# Side-chain swaps in a minibinder against an AhpC/TSA family protein

The target was an AhpC/TSA family protein from a Candidatus Bathyarchaeota archaeon.

Target sequence: MKLKTGDPAPPFSLESVNQGKVSLEDYSGKKTLLVFSRYFGCPVCLHDWDALIALMKETGIEVIYFTQSSPETTKKYLEERPVDFPVIPVPEENGRYRVYDDYGVGNFGLGTGVKLLMRAREAKKAGKVHGEYEGKETQSPADFIVDEEGRILRANVSLFEADEIMATLSSLSK

Starting binder sequence: NERFERILREIEEAVRLRLPSDATDEELVEDILYLMSLRYGIKDPERLEILRAAIREIVRRLR

Backbone model:
């Protein structure tokens, strides 16, 4: 099922490694960026993490970050990358990641797969090192912007693109 | 067979998407092989070698 602009954002209540239990409802009244990553060992995720941090510094948007890494792996990566937003290692249930499914974030298609390979090469050239494989190797990344009332403003089931997110936020200014 | 023909068409499209890049032919072949192995669950070494040869031919043809 594919979410689109205007749809209600699916609810969740999940344990983060750094802020306890986090629910979408906790962010009512704020624009929130939901980032669905693959796993921390993936060079693409590390590359996009740097872009996410720069985006937050520029815009101040609230972030909730989902990963398919284990809580242990997540804590290990955060020791060197402290952040003030919740980072949620999503539990695996029979090969499935419920909140990814609820947002329609599944396996990447051909186009996204090619883009992931290209960005992985760029990340490795920039010094990102591939760590342990976790989660689903076919997992597409995604990001969503949720408005103050809990409705989708942006639905992107593909690579993280900070410029597109900034463009969306700018178009919402009065 | 029909499944193999579908895989060949996807390879061709993936090659076209990647050709405007600085990857060497060998890097391109291995990247596409990895992607197709994942997408179709192909793990048998003999099938992978057949697939690699097909990808190499398509890259050579389209370069």
């Amino acid at each position: 099922m594919k979410l689109k602009t205007g749809d209600p954002a699916p609810p969740f209540s999940l344990e983060s490694v750094n802020q306890g239990k986090v629910s979408l409802e906790d962010y009512s009244g704020k624009k929130t960026l939901l980032v669905f990553s693959r796993y921390f060992g993936c060079p693409v995720c590390l590359h996009d993490w740097d872009a996410l941090i720069a985006l937050m510094k520029e815009t101040g948007i609230e972030v909730i970050y989902f990963t398919q890494s284990s809580p242990e792996t997540t804590k290990k990566y955060l020791e060197e990358r402290p952040v003030d937003f919740p980072v949620i290692p999503v539990p695996e249930e029979n090969g499935r990641y419920r909140v990814y499914d609820d947002y329609g974030v599944g396996n990447f298609g051909l186009g996204t797969g090619v883009k992931l390979l290209m960005r992985a090469r760029e990340a490795k050239k920039a010094g990102k090192v591939h760590g342990e494989y976790e989660g689903k190797e076919t997992q597409s990344p995604a990001d969503f912007i949720v408005d103050e009332e809990g409705r989708i403003l942006r639905a992107n089931v593909s690579l993280f693109e900070a410029d597109e997110i900034m463009a969306t936020l700018s178009s919402l200014s009065k | 067979n029909e499944r193999f023909e579908r895989i060949l068409r996807e390879i061709e499209e993936a090659v076209r998407l990647r050709l405007p890049s600085d990857a060497t032919d060998e890097e391109l072949v291995e990247d596409i092989l990895y992607l197709m192995s994942l997408r179709y669950g192909i793990k048998d070494p003999e099938r992978l070698e057949i697939l690699r040869a097909a990808i190499r031919e398509i890259v050579r043809r389209l370069r």

All structures and binding effects described here came from computation, not measurement.

## 1. L17R and E49R

The L17R/E49R design was predicted to bind far less strongly than the current lead, the starting binder. L17, in the binder's first helix, had rested against target V114, while E49, in its third helix, had no stable contact. The variant could not be placed reliably on the target. A charged arginine may have suited the nonpolar valine poorly, but the two swaps were not separated.

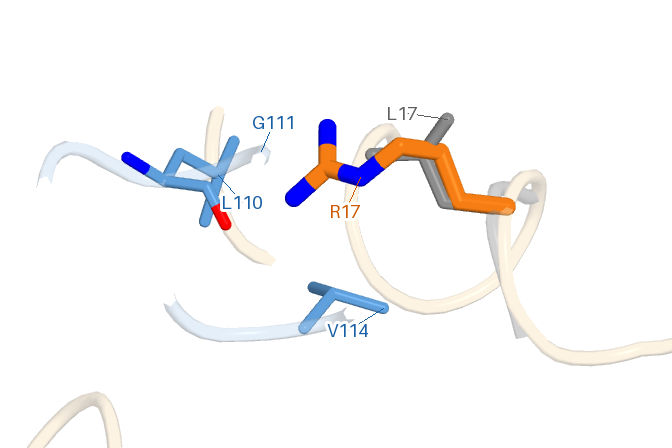
L17R near target L110, G111 and V114, with the variant laid onto the earlier pose (old side chain gray, new one orange, target residues blue). In every panel, a dashed line is a polar contact in that particular model; the description keeps to bonds found in a majority of the models.

## 2. A14F

Predicted affinity after A14F was greatly reduced relative to the current lead. The alanine, in binder helix 1, had only grazed target L110 and V114, and with phenylalanine no dependable binding arrangement emerged. A small residue beside hydrophobic neighbors can look like a gap to fill, but this one probably lacked room for an aromatic ring.

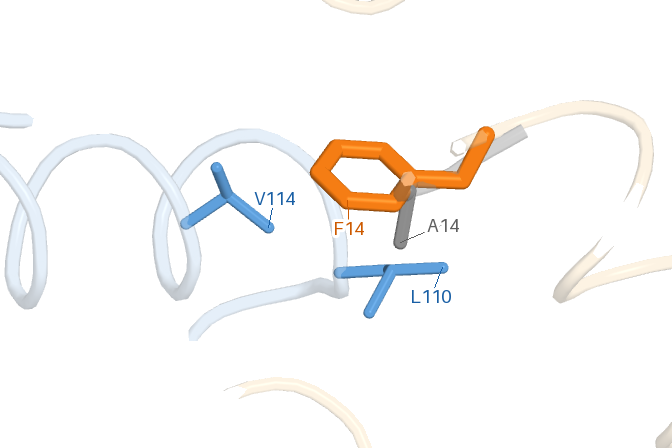
A14F beside target L110 and V114.

## 3. E27Q and L38N

With E27Q and L38N, modelled target engagement fell far below that of the current lead. In binder helix 2, E27 had leaned on target R121 and L38 on target E137. One swap removed a negative charge near an arginine, and the other made a nonpolar side chain polar. Either could have mattered, and the variant's position was too uncertain to reveal new contacts.

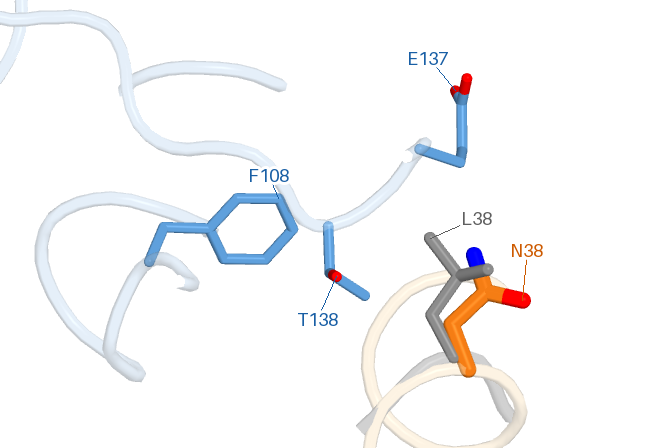
L38N laid onto the earlier pose, with target F108, E137 and T138.

## 4. Y34A and R39Y

Binding was assessed for the Y34A/R39Y design and computed to be much weaker than the current lead's. In binder helix 2, Y34 had touched target L117 and hydrogen-bonded to target E137. Binder R39 had hydrogen-bonded to the backbone of target F108 and lain against L110. No trustworthy pose remained. Alanine has neither tyrosine's ring nor its hydroxyl, and tyrosine lacks arginine's flexible reach, so both swaps were plausible causes.

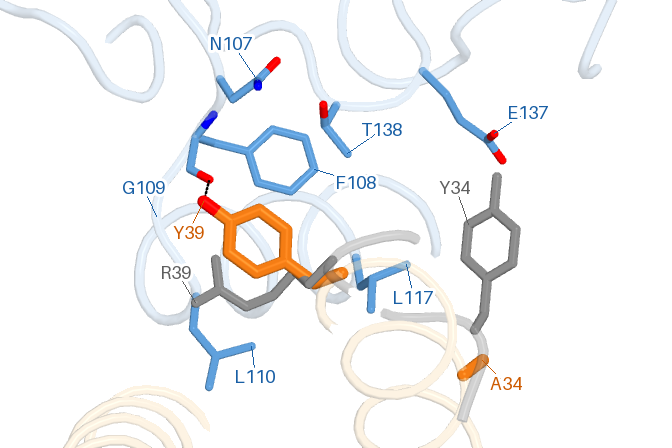
R39Y and Y34A with target N107, F108, G109, L110, L117, E137 and T138.

## 5. E10K and L35H

After E10K and L35H, expected affinity dropped sharply from that of the current lead. Binder E10, in helix 1, had met target L110, while binder L35, in helix 2, had nestled among target F108, G113, V114 and L117. The new complex could not be modelled with confidence. A polar histidine seemed a poor match for that hydrophobic patch, although the charge reversal at position 10 may also have contributed.

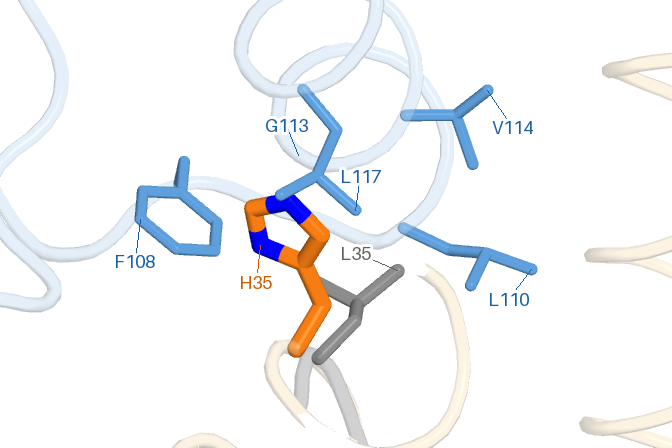
L35H laid onto the earlier pose, with target F108, L110, G113, V114 and L117.

## 6. E10D and L38M

The predicted effect of E10D and L38M was reduced engagement relative to the current lead. Both swaps were conservative: aspartate shortened the acidic side chain that had touched target L110, and methionine replaced a branched leucine beside target E137 with a more flexible chain. With no reliable placement for the variant, the contacts did not explain the decline.

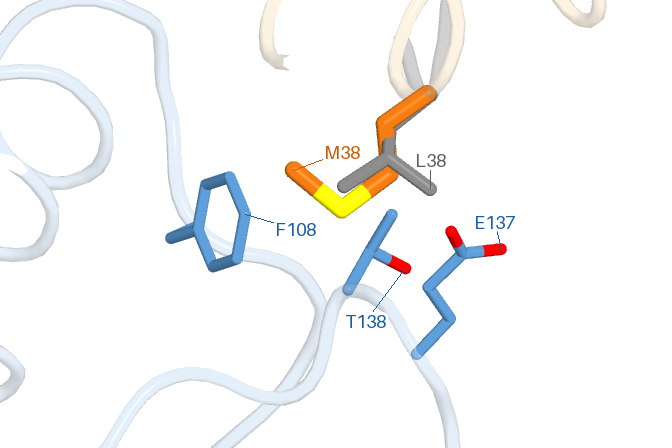
L38M near target F108, E137 and T138.

## 7. E27A and Y34L

The E27A/Y34L design was predicted to bind much more weakly than the current lead. Alanine removed most of the side chain that had met target R121. Leucine kept binder position 34 hydrophobic, in principle suiting target L117, but could not supply tyrosine's hydrogen bond to target E137. Either loss might have been responsible, and the binding geometry was left unresolved.

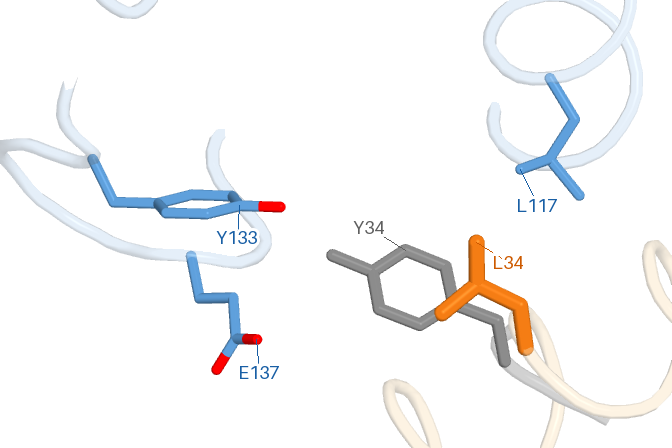
Y34L with target L117, Y133 and E137.

## 8. E10D and I50R

Computed affinity after E10D and I50R improved, and both swaps were carried forward in the new current lead. Binder D10 lay against target L110 as the glutamate had, and position 50, in helix 3, made no lasting target contact before or after. Binder R39 even lost its hydrogen bond to the backbone of target F108. The contacts therefore did not account for the gain. E10D had fared differently alongside L38M, a reminder that a pair's result cannot be assigned to one member.

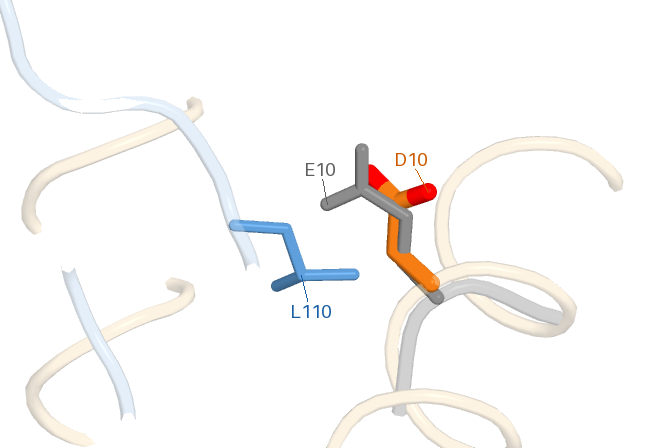
E10D beside target L110.

## 9. D31N and L35E

With D31N and L35E, predicted engagement was far poorer than for the current lead. Asparagine removed the charge with which D31, in binder helix 2, had formed a salt bridge to target R121. Glutamate added a charge where L35 had fitted among target F108, G113, V114 and L117. No convincing pose was found. Breaking an ion pair and burying a carboxylate are both usually costly, so either could have caused the drop.

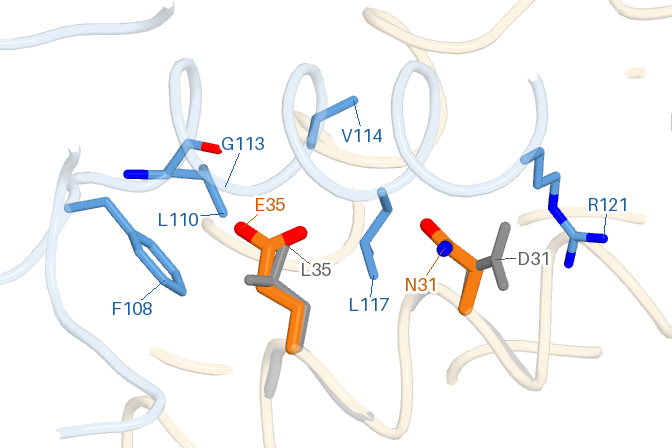
L35E and D31N laid onto the earlier pose, with target F108, L110, G113, V114, L117 and R121.

## 10. Y34H and L35F

When the Y34H/L35F design was assessed, its modelled binding was far weaker than the current lead's. Its placement on the target was uncertain. Histidine, shorter than tyrosine, may have been unable to span target L117 and E137, while phenylalanine may have crowded the patch around target G113 and V114 that leucine had occupied. This design alone could not distinguish the two.

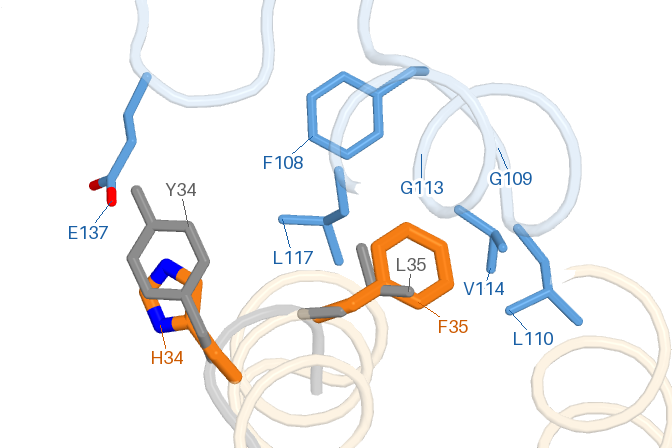
L35F and Y34H with target F108, G109, L110, G113, V114, L117 and E137.

## 11. D10Y and L17G

Predicted affinity after D10Y and L17G was much lower than that of the current lead. Binder Y10 still touched target L110, but G17, having no side chain, gave up the contact with target V114. Binder A14 and V15 now met V114, and binder D31 reached target L117. Meanwhile, binder E13 let go of L110, and binder R18 of target V114 and M118. Glycine may have loosened helix 1, though the bulky tyrosine could also have driven the rearrangement.

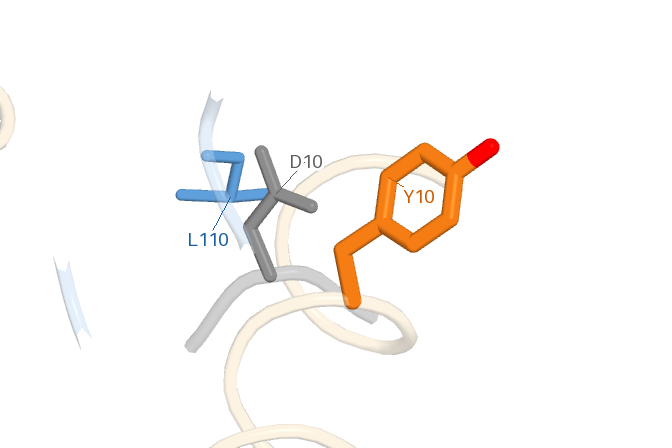
D10Y beside target L110, with the old binder laid onto the new pose.

## 12. L35F

On its own, L35F greatly reduced computed engagement relative to the current lead. Leucine's fit against target F108, G113, V114 and L117 gave way to no well-defined complex, so this swap was damaging even without Y34H. Because phenylalanine is also hydrophobic, the result suggested that the patch selected for size and shape as well as nonpolar character.

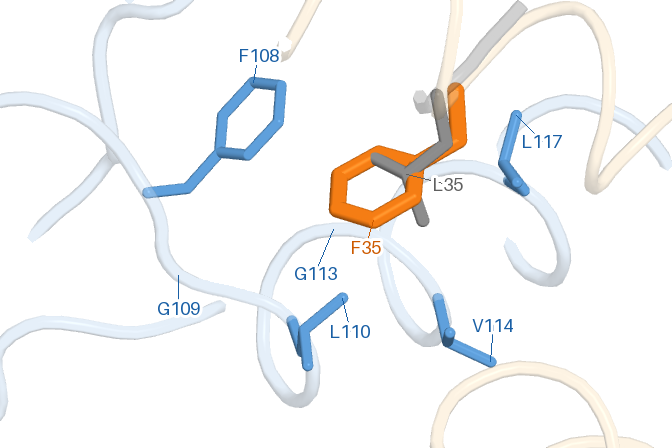
L35F among target F108, G109, L110, G113, V114 and L117.

## 13. R18E and A23F

The R18E/A23F design was predicted to bind far less tightly than the current lead. R18, in binder helix 1, had rested on target V114 and M118, close to the like charge of target R121. E18 held no steady contact, while F23, in the following binder loop, settled on M118 and R121. Binder D10, E13 and R39 all left target L110, and binder A14, L17 and L19 picked up target L110, G111 and M118, respectively. The new ring may have taken space the glutamate needed, but the swaps' effects were entangled.

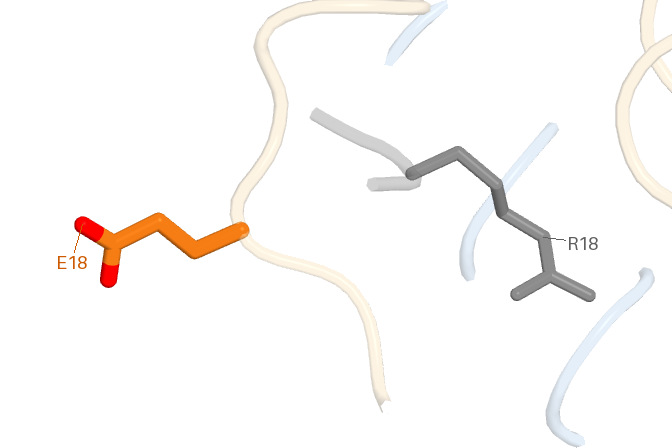
R18E with the old binder laid onto the new pose and no target residue close enough to draw.

## 14. L17M and V29I

Expected affinity rose after L17M and V29I, and this design became the current lead. Binder M17 kept leucine's contact with target V114 and also reached target G111. Position 29, in binder helix 2, had no persistent target contact as either valine or isoleucine. Methionine's longer, pliable chain may have followed the target helix more closely, although an indirect benefit from I29 could not be excluded.

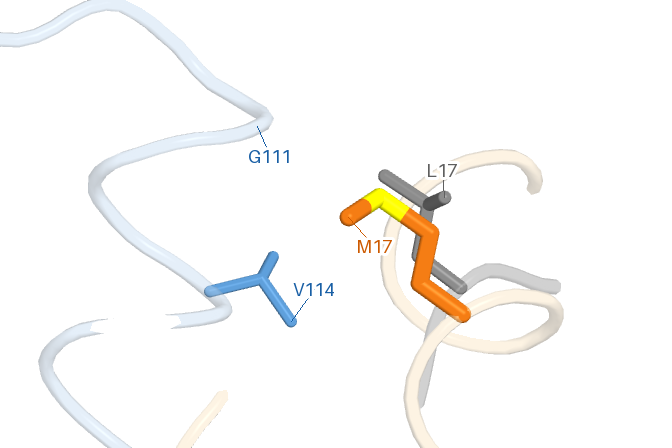
L17M with target G111 and V114.

## 15. R18P

The modelled effect of R18P was a large loss of engagement compared with the current lead. Proline removed the positive charge near target R121, but it abandoned target V114 and only brushed M118. Binder L19 and P20 gained contact with M118, while binder Y34 lost target L117. Any relief of repulsion was apparently outweighed by lost packing or by proline's tendency to distort a helix.

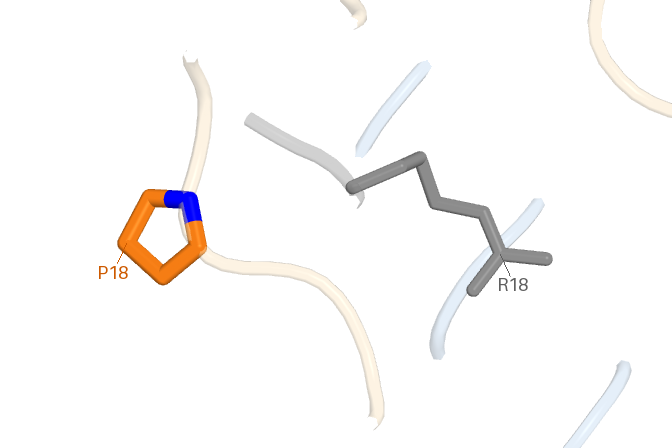
R18P with the old binder laid onto the new pose and no target residue within drawing range.

## 16. R18E

The R18E design was predicted to bind more strongly than the current lead, which it replaced. Binder E18 preserved arginine's packing against target V114 and M118 and formed a salt bridge with target R121, turning a likely repulsion into an attraction. Binder M17 gained target K115, binder A23 met R121, and binder D31 reached target L117. Binder E27 gave up its packing, salt bridge and backbone hydrogen bond with R121.

Here the gain belonged to a single swap. Its different fate in design 13 may have reflected the accompanying A23F, though that design also lacked L17M and V29I.

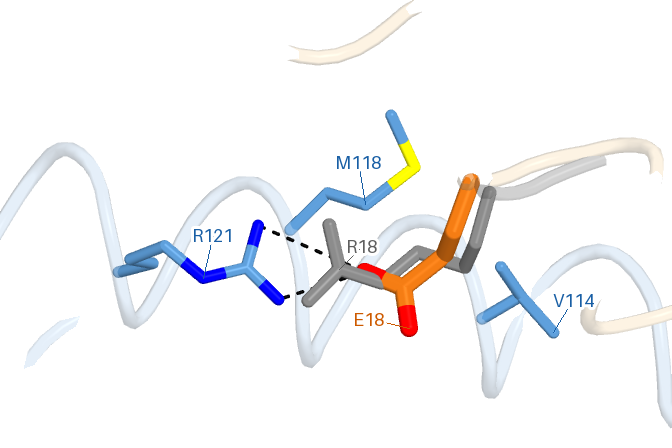
R18E with target V114, M118 and R121.

## 17. D10Y and E27D

After D10Y and E27D, computed affinity fell steeply from that of the current lead. Binder Y10 kept the contact with target L110 and added a hydrogen bond to its backbone, while D27, like E27, scarcely reached target R121. The binder also shifted: its I11 and A14 met L110 and its P20 met target M118, but E13 left L110 and M17 left target G111 and V114. The new hydrogen bond seemingly could not make up for the displaced packing, whichever swap caused the move.

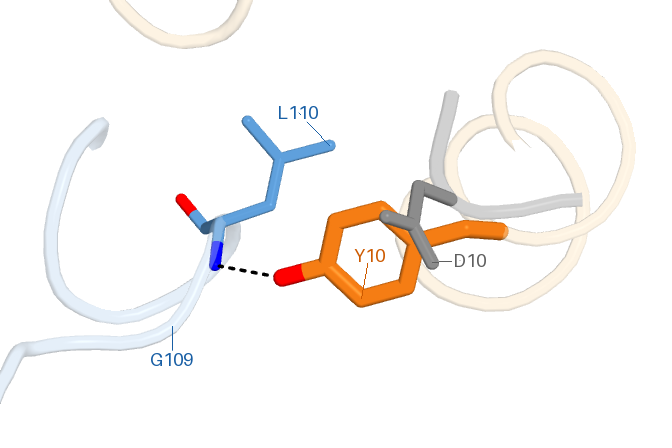
D10Y near target G109 and L110, with the old binder laid onto the new pose.

## 18. M36I

With M36I, predicted engagement was greatly diminished relative to the current lead. This position in binder helix 2 only skimmed target L110 with either side chain. The losses came elsewhere, as binder M17, A23 and L35 parted from target K115, R121 and L117, respectively. Isoleucine branches close to the backbone and may have altered how the binder's helices sat together.

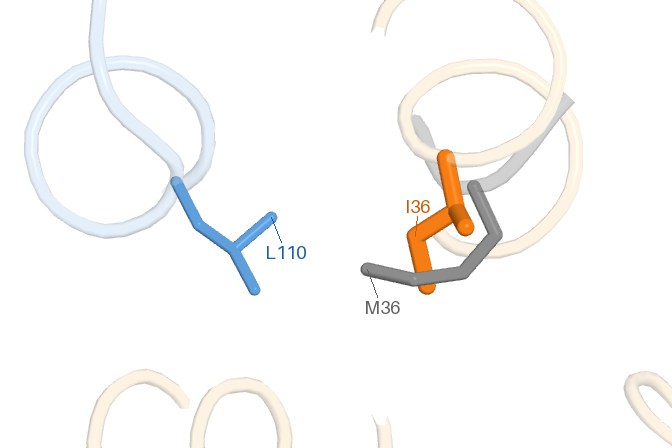
M36I near target L110.

## The final design and what the target favors

Design 16 was the best overall, with predicted binding far stronger than at the start. It carried E10D, L17M, R18E, V29I and I50R.

Final binder sequence: NERFERILRDIEEAVRMELPSDATDEELIEDILYLMSLRYGIKDPERLERLRAAIREIVRRLR

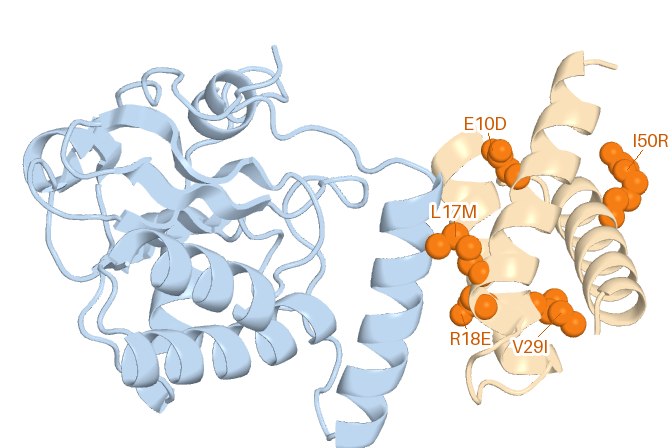
The whole final complex, with the target pale blue, the binder pale orange and the side chains that differ from the start as orange spheres.

The predictions favored a binder that covered the nonpolar face of the target helix running from L110 through M118. Leucine suited binder position 35, against target F108, G113, V114 and L117, and flexible methionine suited position 17, along target G111, V114 and K115. Binder Y34 offered a ring to target L117 and a hydrogen bond to target E137, with binder L38 against target E137 and T138. Binder D10, E13 and R39 surrounded target L110.

Beside this patch, the predictions favored acidic binder residues facing the target's positive charges: E18 and D31 for R121, and D22 for K125. Of these, only E18 was supported by a single swap.

The clearest things to avoid were phenylalanine at binder position 14 or 35, proline at 18 and isoleucine at 36. Polar residues at 35, arginine or glycine at 17, tyrosine at 10, phenylalanine at 23 and replacements for Y34 were also disfavored, though only in paired swaps. Overall, the predictions favored closely fitting aliphatic side chains at 17 and 35, small ones at 14 and 23, and negative charge around target R121.